A helical phenylalanine, lying beside a short glycine-leucine-asparagine loop, marks the site studied here on a DUF2789 domain-containing protein from Gammaproteobacteria. The binder is an antibody Fv. Every structure is computed, so each binding effect is a prediction and not a measurement.

Target sequence: METFNHNLSNLFSQLGLNNSQSFIESFLCEHHLEQNETLTEASFWQPAQKRFLKESQEQDADWSEVIDQLDTLLRK

Starting design: VH: QVQLVQSGAEVKKPGASVKVSCKASGYTFTDYAIHWVRQAPGQGLEWMGYIDSEYGIIKYNEKFKGKATMTSDTSASTAYMELSSLRSDDTAVYYCARSESDDTIALAYWGQGTTVTVSS VL: DIVMTQSPSTLSASVGDRVTITCKASQSISKFLAWYQQKPGKAPKLLISDATSLQSGVPSRFSGSGSGTEFTLTISSLQPDDFATYFCQQNYFIPLTFGQGTKLEIK

Predicted complex (target, then binder):
Amino acid sequence: METFNHNLSNLFSQLGLNNSQSFIESFLCEHHLEQNETLTEASFWQPAQKRFLKESQEQDADWSEVIDQLDTLLRK
Amino acid sequence: QVQLVQSGAEVKKPGASVKVSCKASGYTFTDYAIHWVRQAPGQGLEWMGYIDSEYGIIKYNEKFKGKATMTSDTSASTAYMELSSLRSDDTAVYYCARSESDDTIALAYWGQGTTVTVSS
Amino acid sequence: DIVMTQSPSTLSASVGDRVTITCKASQSISKFLAWYQQKPGKAPKLLISDATSLQSGVPSRFSGSGSGTEFTLTISSLQPDDFATYFCQQNYFIPLTFGQGTKLEIK
């Protein structure tokens, strides 16, 4: 289970984003989801990113857990 | 304070390899990734990748995959970049750099640069 | 790869002038844009992070603005120490990419 610290970094890499720890923290500070916003429809995603997030959340249990983690972090 | 000190200039022939070192001091080495940036003579800056020694993450610019190999020695607070199968167009200054803080990603701390010259 | 396009490529100006350098990203990069100053034979020096945040020790005559795809670096009153090459860098997408640079020269 060495990949637990990797999972958010790997998600950001799949989204085509910078995936360094410093960037992920900056991203989480810059972007916020309101109570009524859906993660996969947030305005800060590009269309290809939205598609990846939706498909992965529906089709891949490992990704869905990481995506749920990201959702939680963006609402803090 | 935070300091990145790089190994000295290298002159190599085509086909050789070179390993550039970047020794960090003034902070806990594993807390920040080390980035590598190159600058060919008279040219702009080109990001090569980073190594995050805390999590064991290495990310390469795809352009340099197979050319560059990034490693680190955490006990020596030192990052390394090896360039293989050198060609004349690998002639450049190579910088290591570190971000400003955990929540900003701009490269605030830079090594002095290592000039690698590849010539017959 | 995100292309960062700076304009102008070369700028001639006098001490005391106000100058503006622009940087355009080929896709939105939100606020994740840095500005660097580089003098010959030296490593780049970070001036501004996150589009607008001035780094400690950088004179207040430097300022940054923009978000999304268009960004500017402004020097309100040029000093002799400001003649250098300036680079923008996006750090939102992999690979991180720099603009081609703007050389600011004495006129």

Binder residues are labelled HC (heavy chain) or LC (light chain) and numbered sequentially along each chain; unlabelled residues belong to the target. In the starting model, the light chain faces Phe23, Glu30 and the loop from Gly16 to Asn18, while the heavy chain reaches His6, Ser13 and residues from Asn19 to Ser26.

## Round 1: HC I105Y/LC F32Y

HC I105Y/LC F32Y appears detrimental to predicted binding. HC Ile105 in CDR-H3 rests against Ser22 and Phe23, and LC Phe32 in CDR-L1 against Phe23, Ser26 and Glu30. With two tyrosines, the binder cannot be placed reliably. Crowding around Phe23 is plausible, but neither mutation can be blamed alone.

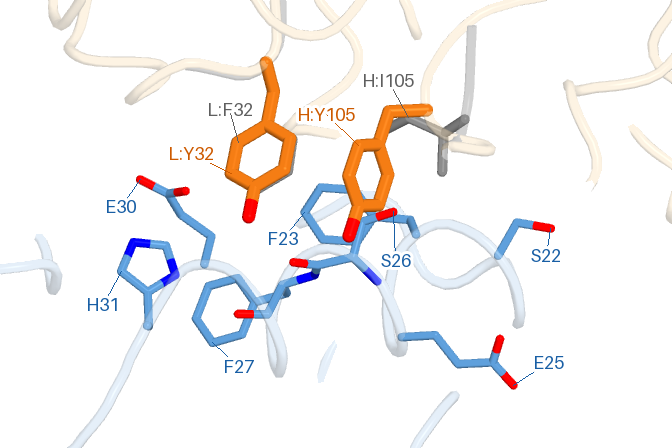
HC I105Y/LC F32Y is overlaid on the earlier pose near Ser22, Phe23 and Glu30, with old side chains gray, new ones orange and target residues blue. Here and below, any dashes link polar atoms that lie close in one sampled model; the description keeps to bonds found in a majority of the models.

## Round 2: LC Y92A

All told, the LC Y92A variant is predicted to bind far more weakly. LC Tyr92 in CDR-L3 lies against Leu17, Phe23 and Phe27 and shares a backbone hydrogen bond with Asn18. Alanine yields no dependable pose, probably because its methyl group covers little of this hydrophobic patch.

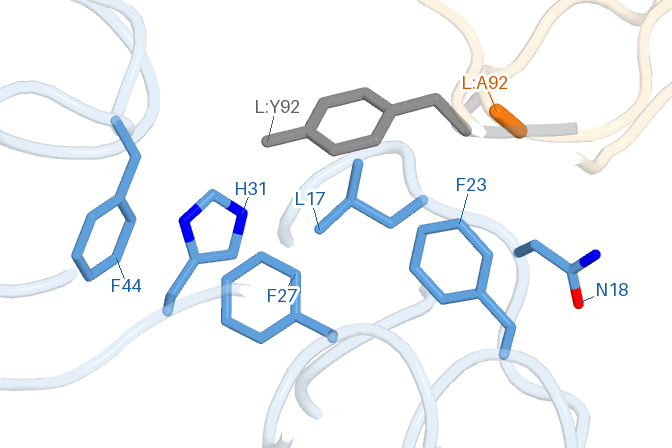
LC Y92A is shown with Leu17, Asn18, Phe23 and Phe27.

## Round 3: HC Y50N

For HC Y50N, the computed consequence is a loss in binding. HC Tyr50 in CDR-H2 hydrogen-bonds to Asn19 and the Ser20 backbone, and also leans on Ser20. The shorter asparagine presumably cannot reach these partners, and the pose becomes uncertain.

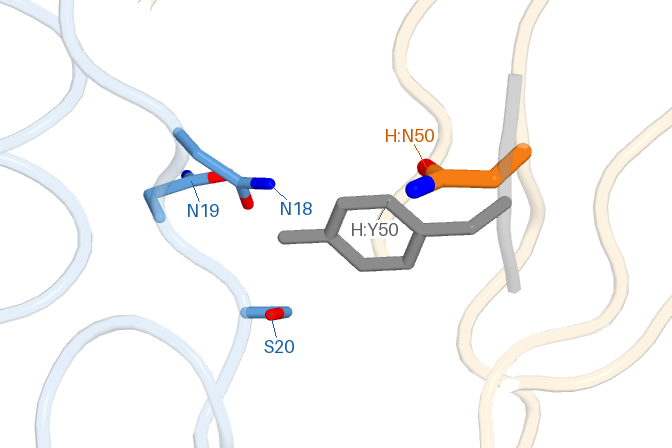
HC Y50N is shown beside Asn18, Asn19 and Ser20.

## Round 4: LC F93Y

The predicted effect of LC F93Y, judged against the running best, is an improvement. This CDR-L3 ring touches Leu17 and Gln46 as phenylalanine, but only Leu17 as tyrosine. No new hydrogen bond appears, so the contacts do not explain the gain. The mutation is carried forward.

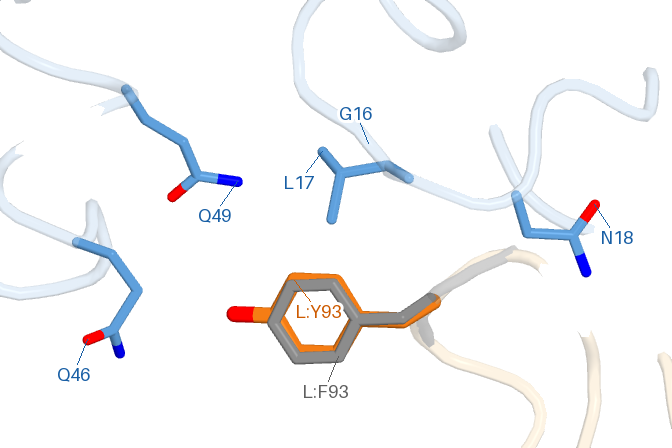
LC F93Y is shown with Leu17, Gln46 and Gln49.

## Round 5: HC S101G/LC L96I

Relative to the running best, HC S101G/LC L96I weakens the modelled association. Before and after, HC position 101 only grazes Ser22, and LC position 96 only grazes Asn18. Glycine may loosen CDR-H3, or isoleucine may alter CDR-L3 packing, but the contacts leave the cause open.

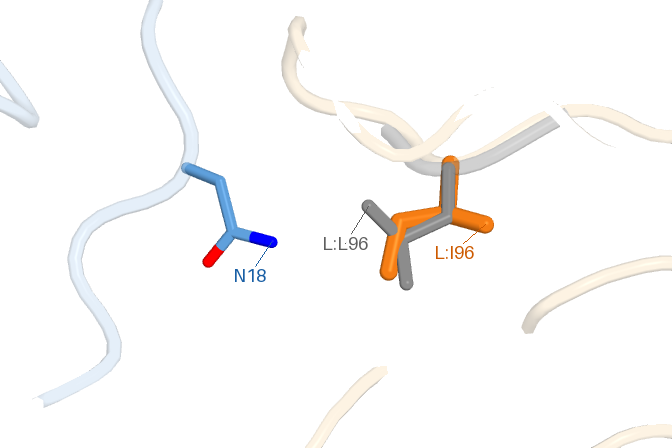
LC L96I is shown next to Asn18.

## Round 6: HC Y55N

HC Y55N appears harmful to predicted binding. In the running best, HC Tyr55 in CDR-H2 contacts Phe4 and Gln21, and its backbone hydrogen-bonds to His6. Asparagine keeps no lasting contact. HC Ile57 also leaves Phe4 and HC Tyr50 loses its bond to Ser20, suggesting that the ring helps seat the loop.

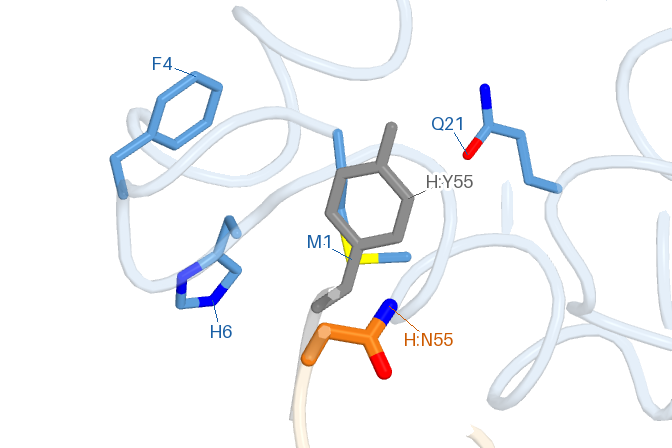
HC Y55N is shown with Phe4, His6 and Gln21.

## Round 7: LC Y92D

Overall, the LC Y92D variant is expected to bind much more weakly. Aspartate puts a short, charged side chain where the ring meets Leu17, Phe23 and Phe27, and no reliable complex emerges. Lost packing and the cost of burying a carboxylate probably both contribute.

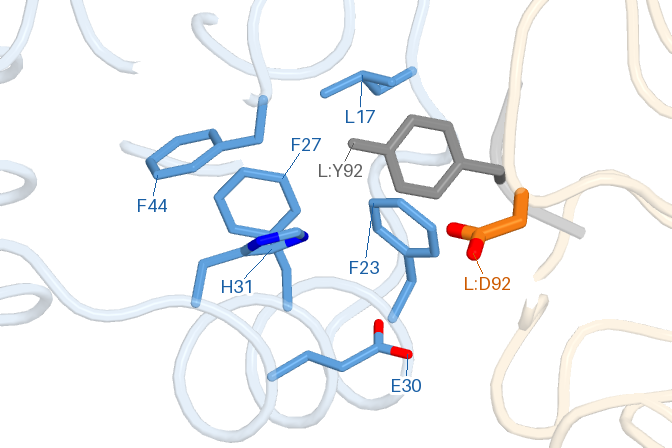
LC Y92D is shown among Leu17, Phe23, Phe27 and Glu30.

## Round 8: LC K31N

LC K31N brings a large loss in computed binding. LC Lys31 in CDR-L1 lies along Glu30 and forms a salt bridge with it. Asparagine has neither the charge nor the length, which may explain why the binder's placement becomes uncertain.

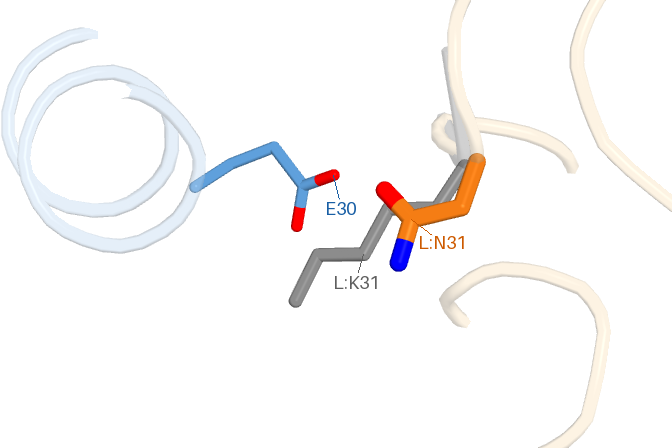
LC K31N is overlaid on the earlier pose beside Glu30.

## Round 9: HC S99V/LC N91Q

Judged against the running best, HC S99V/LC N91Q gives a large predicted improvement. HC Ser99 in CDR-H3 brushes Ser22, whereas valine has no persistent target contact. In CDR-L3, LC Gln91 keeps the backbone hydrogen bond that asparagine makes to Asn18.

The larger changes lie elsewhere, because the pose shifts. HC Tyr50 trades Asn19 and Ser20 for a hydrogen bond to Ser13, HC Ile57 settles against Asn10, and HC Asp102 pairs its backbone with that of Gln21. The benefit therefore seems indirect and cannot be assigned to either mutation alone. Both are carried forward.

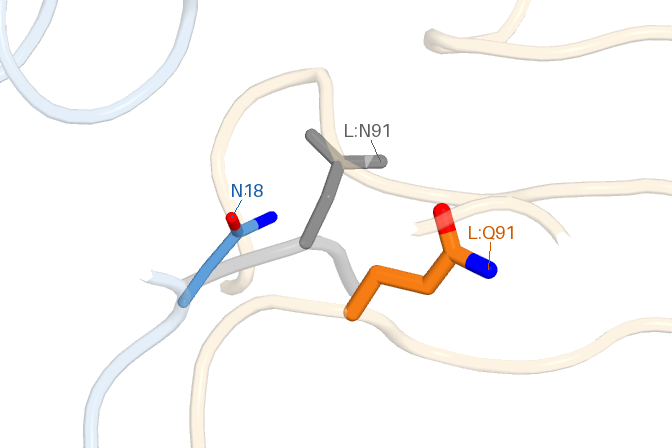
LC N91Q is shown next to Asn18.

## Round 10: HC D103F/LC F32M

HC D103F/LC F32M greatly weakens the modelled association relative to the new running best. HC Asp103 in CDR-H3 skims Ser20, Gln21 and Ser22, while phenylalanine reaches Glu25 and Cys29. LC Met32 keeps Phe23 but exchanges Ser22 and Ser26 for Glu30. The binder moves and gives up the Ser13, Asn10 and Gln21 contacts from round 9, which may outweigh the new packing.

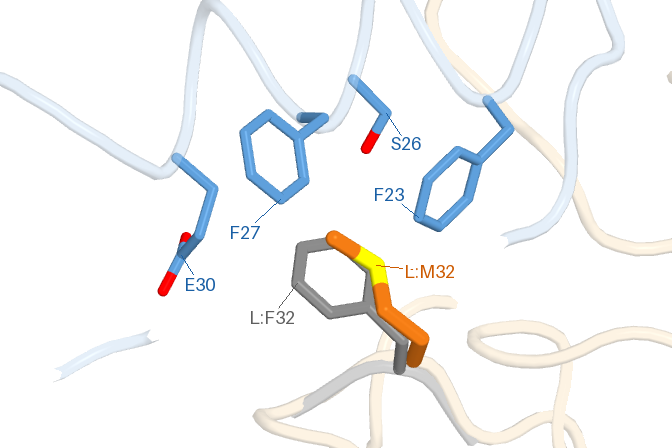
LC F32M is shown near Phe23, Ser26 and Glu30, with the old binder overlaid on the new pose.

## Round 11: HC I105Y/LC F32Y

On the current background, HC I105Y/LC F32Y appears strongly detrimental to predicted binding. HC position 105 touches Asn18 with either side chain. LC Tyr32 retains Phe23 and hydrogen-bonds to Ser26, but no longer packs against Ser22 or Ser26. The pose shifts, separating HC Asp102 from Gln21, LC Asp50 from Ser22 and LC Tyr93 from Gln46. The new bond apparently does not compensate.

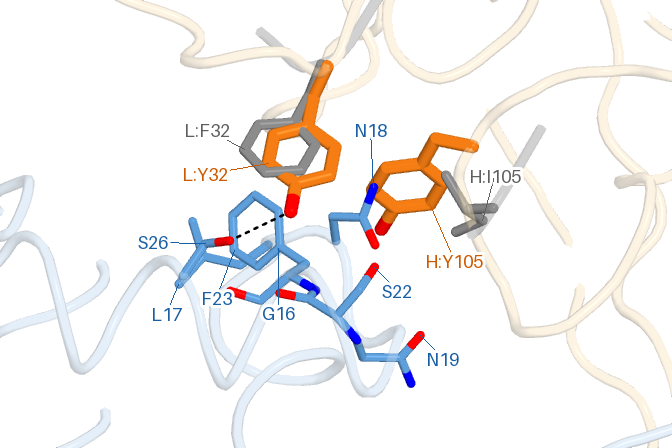
HC I105Y/LC F32Y is shown with Asn18, Ser22, Phe23 and Ser26.

## Round 12: LC I94L

All told, the LC I94L variant is predicted to bind about as well as the running best. Leucine preserves this CDR-L3 position's backbone bond and packing with Gly16 and adds Ser13 and Leu17. HC Tyr50 also gains contacts, but light-chain contacts with Ser22 and Gln46 disappear, so the changes may cancel. Isoleucine stays.

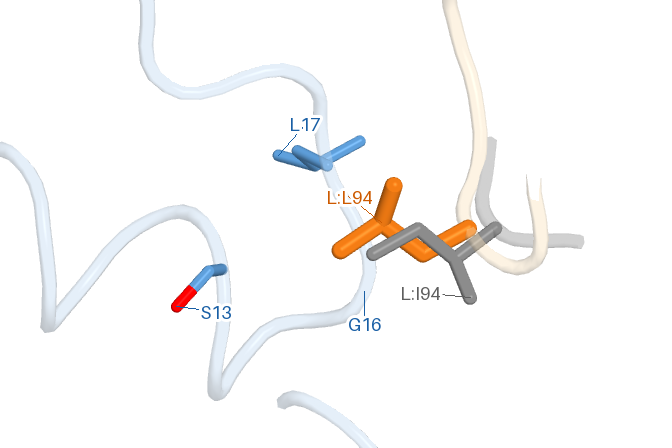
LC I94L is shown with Ser13, Gly16 and Leu17.

## Round 13: LC Y92F

The computed consequence of LC Y92F is a loss in binding. Phenylalanine keeps the packing against Leu17 and Phe23 and the backbone bond with Asn18, so local contacts do not explain the hydroxyl's value. Elsewhere, CDR-H2 gains contacts while the light chain loses some with Ser22, Ser26 and Gln46.

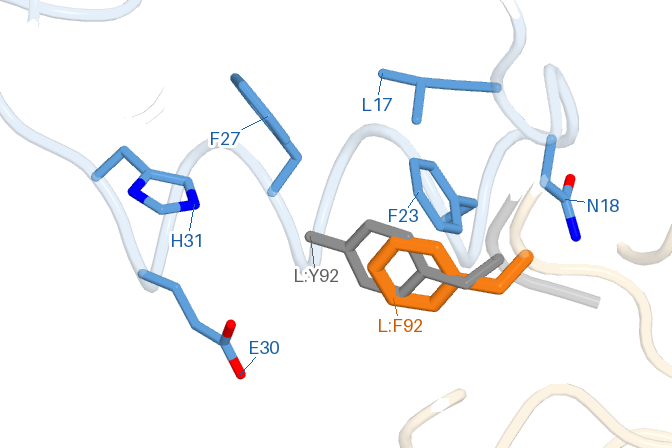
LC Y92F is shown with Leu17, Asn18, Phe23 and His31.

## Round 14: HC D102S

The predicted effect of HC D102S is essentially neutral. This CDR-H3 residue bonds to Gln21 backbone to backbone, which serine does too, suggesting that the carboxylate matters little. The running best keeps aspartate.

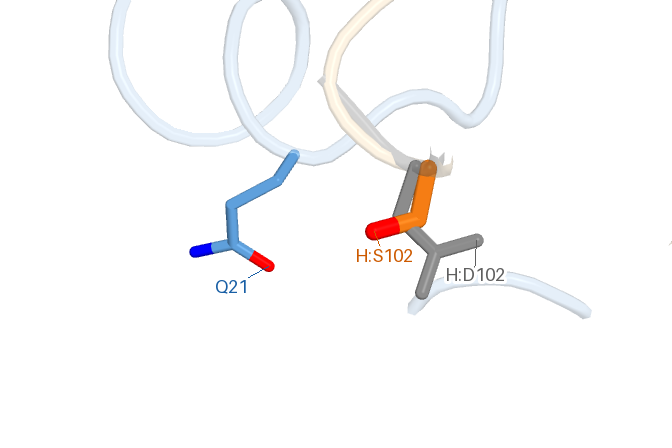
HC D102S is shown beside Gln21.

## Round 15: LC F32Y/I94P

Relative to the running best, LC F32Y/I94P sharply weakens the modelled association. LC Phe32 covers Ser22, Phe23 and Ser26, and LC Ile94 bonds to the Gly16 backbone; the variant has no trustworthy pose. Proline lacks an amide hydrogen and could break that bond, although the tyrosine may also contribute.

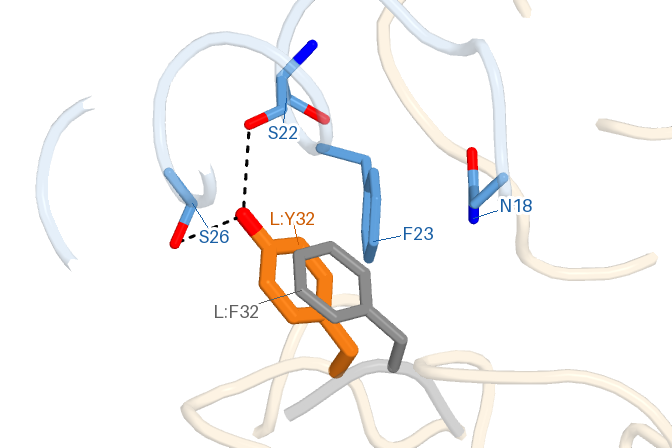
LC F32Y is shown with Asn18, Ser22, Phe23 and Ser26.

## Round 16: LC Y92S

LC Y92S appears detrimental to predicted binding. Serine holds the backbone bond with Asn18 but loses Leu17 and Phe23, and LC Tyr93 leaves Gln46. Lost hydrophobic cover is again the likely cause. The penalty is milder than for alanine or aspartate, though those are judged on earlier backgrounds.

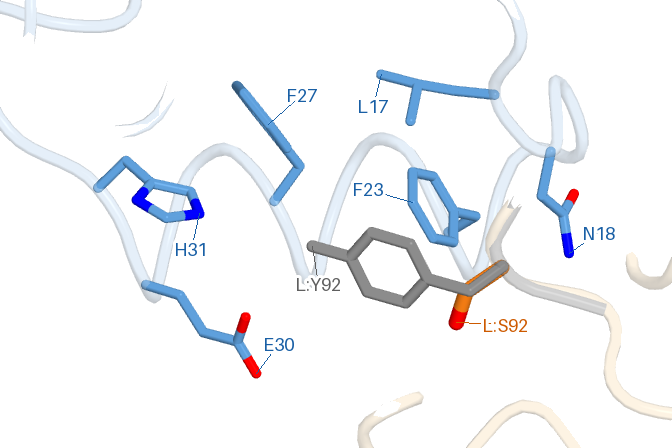
LC Y92S is shown with Leu17, Asn18 and Phe23.

## The final design

The overall best combines HC S99V with LC N91Q/F93Y. It is predicted to bind far better than the starting design, and its interface is modelled with moderate confidence.

Final design: VH: QVQLVQSGAEVKKPGASVKVSCKASGYTFTDYAIHWVRQAPGQGLEWMGYIDSEYGIIKYNEKFKGKATMTSDTSASTAYMELSSLRSDDTAVYYCARVESDDTIALAYWGQGTTVTVSS VL: DIVMTQSPSTLSASVGDRVTITCKASQSISKFLAWYQQKPGKAPKLLISDATSLQSGVPSRFSGSGSGTEFTLTISSLQPDDFATYFCQQQYYIPLTFGQGTKLEIK

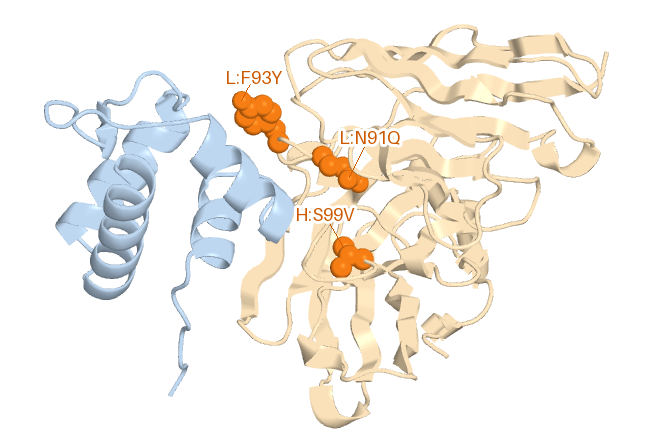
The whole complex shows the target in pale blue, the binder in pale orange, and the HC S99V and LC N91Q/F93Y side chains as orange spheres.

## What the target wants from a binder

The predictions favor aromatic cover over Leu17 and Phe23, supplied by LC Tyr92, LC Tyr93 and LC Phe32, together with CDR-L3 backbone bonds to Gly16 and Asn18. They also favor HC Val99 and LC Gln91 as a pair. LC Lys31, HC Tyr50 and HC Tyr55 each outperform asparagine in the earlier pose. In the final one, these tyrosines meet Ser13 and Asn10 respectively, and Glu30 instead hydrogen-bonds to LC Ser30.

Leucine at LC position 94 and serine at HC position 102 are tolerated. The models disfavor every tested replacement of LC Tyr92, even phenylalanine. They also disfavor HC S101G/LC L96I and every pair that changes LC Phe32, whether alongside an added CDR-H3 aromatic or a CDR-L3 proline, although the individual effects within those pairs remain unresolved.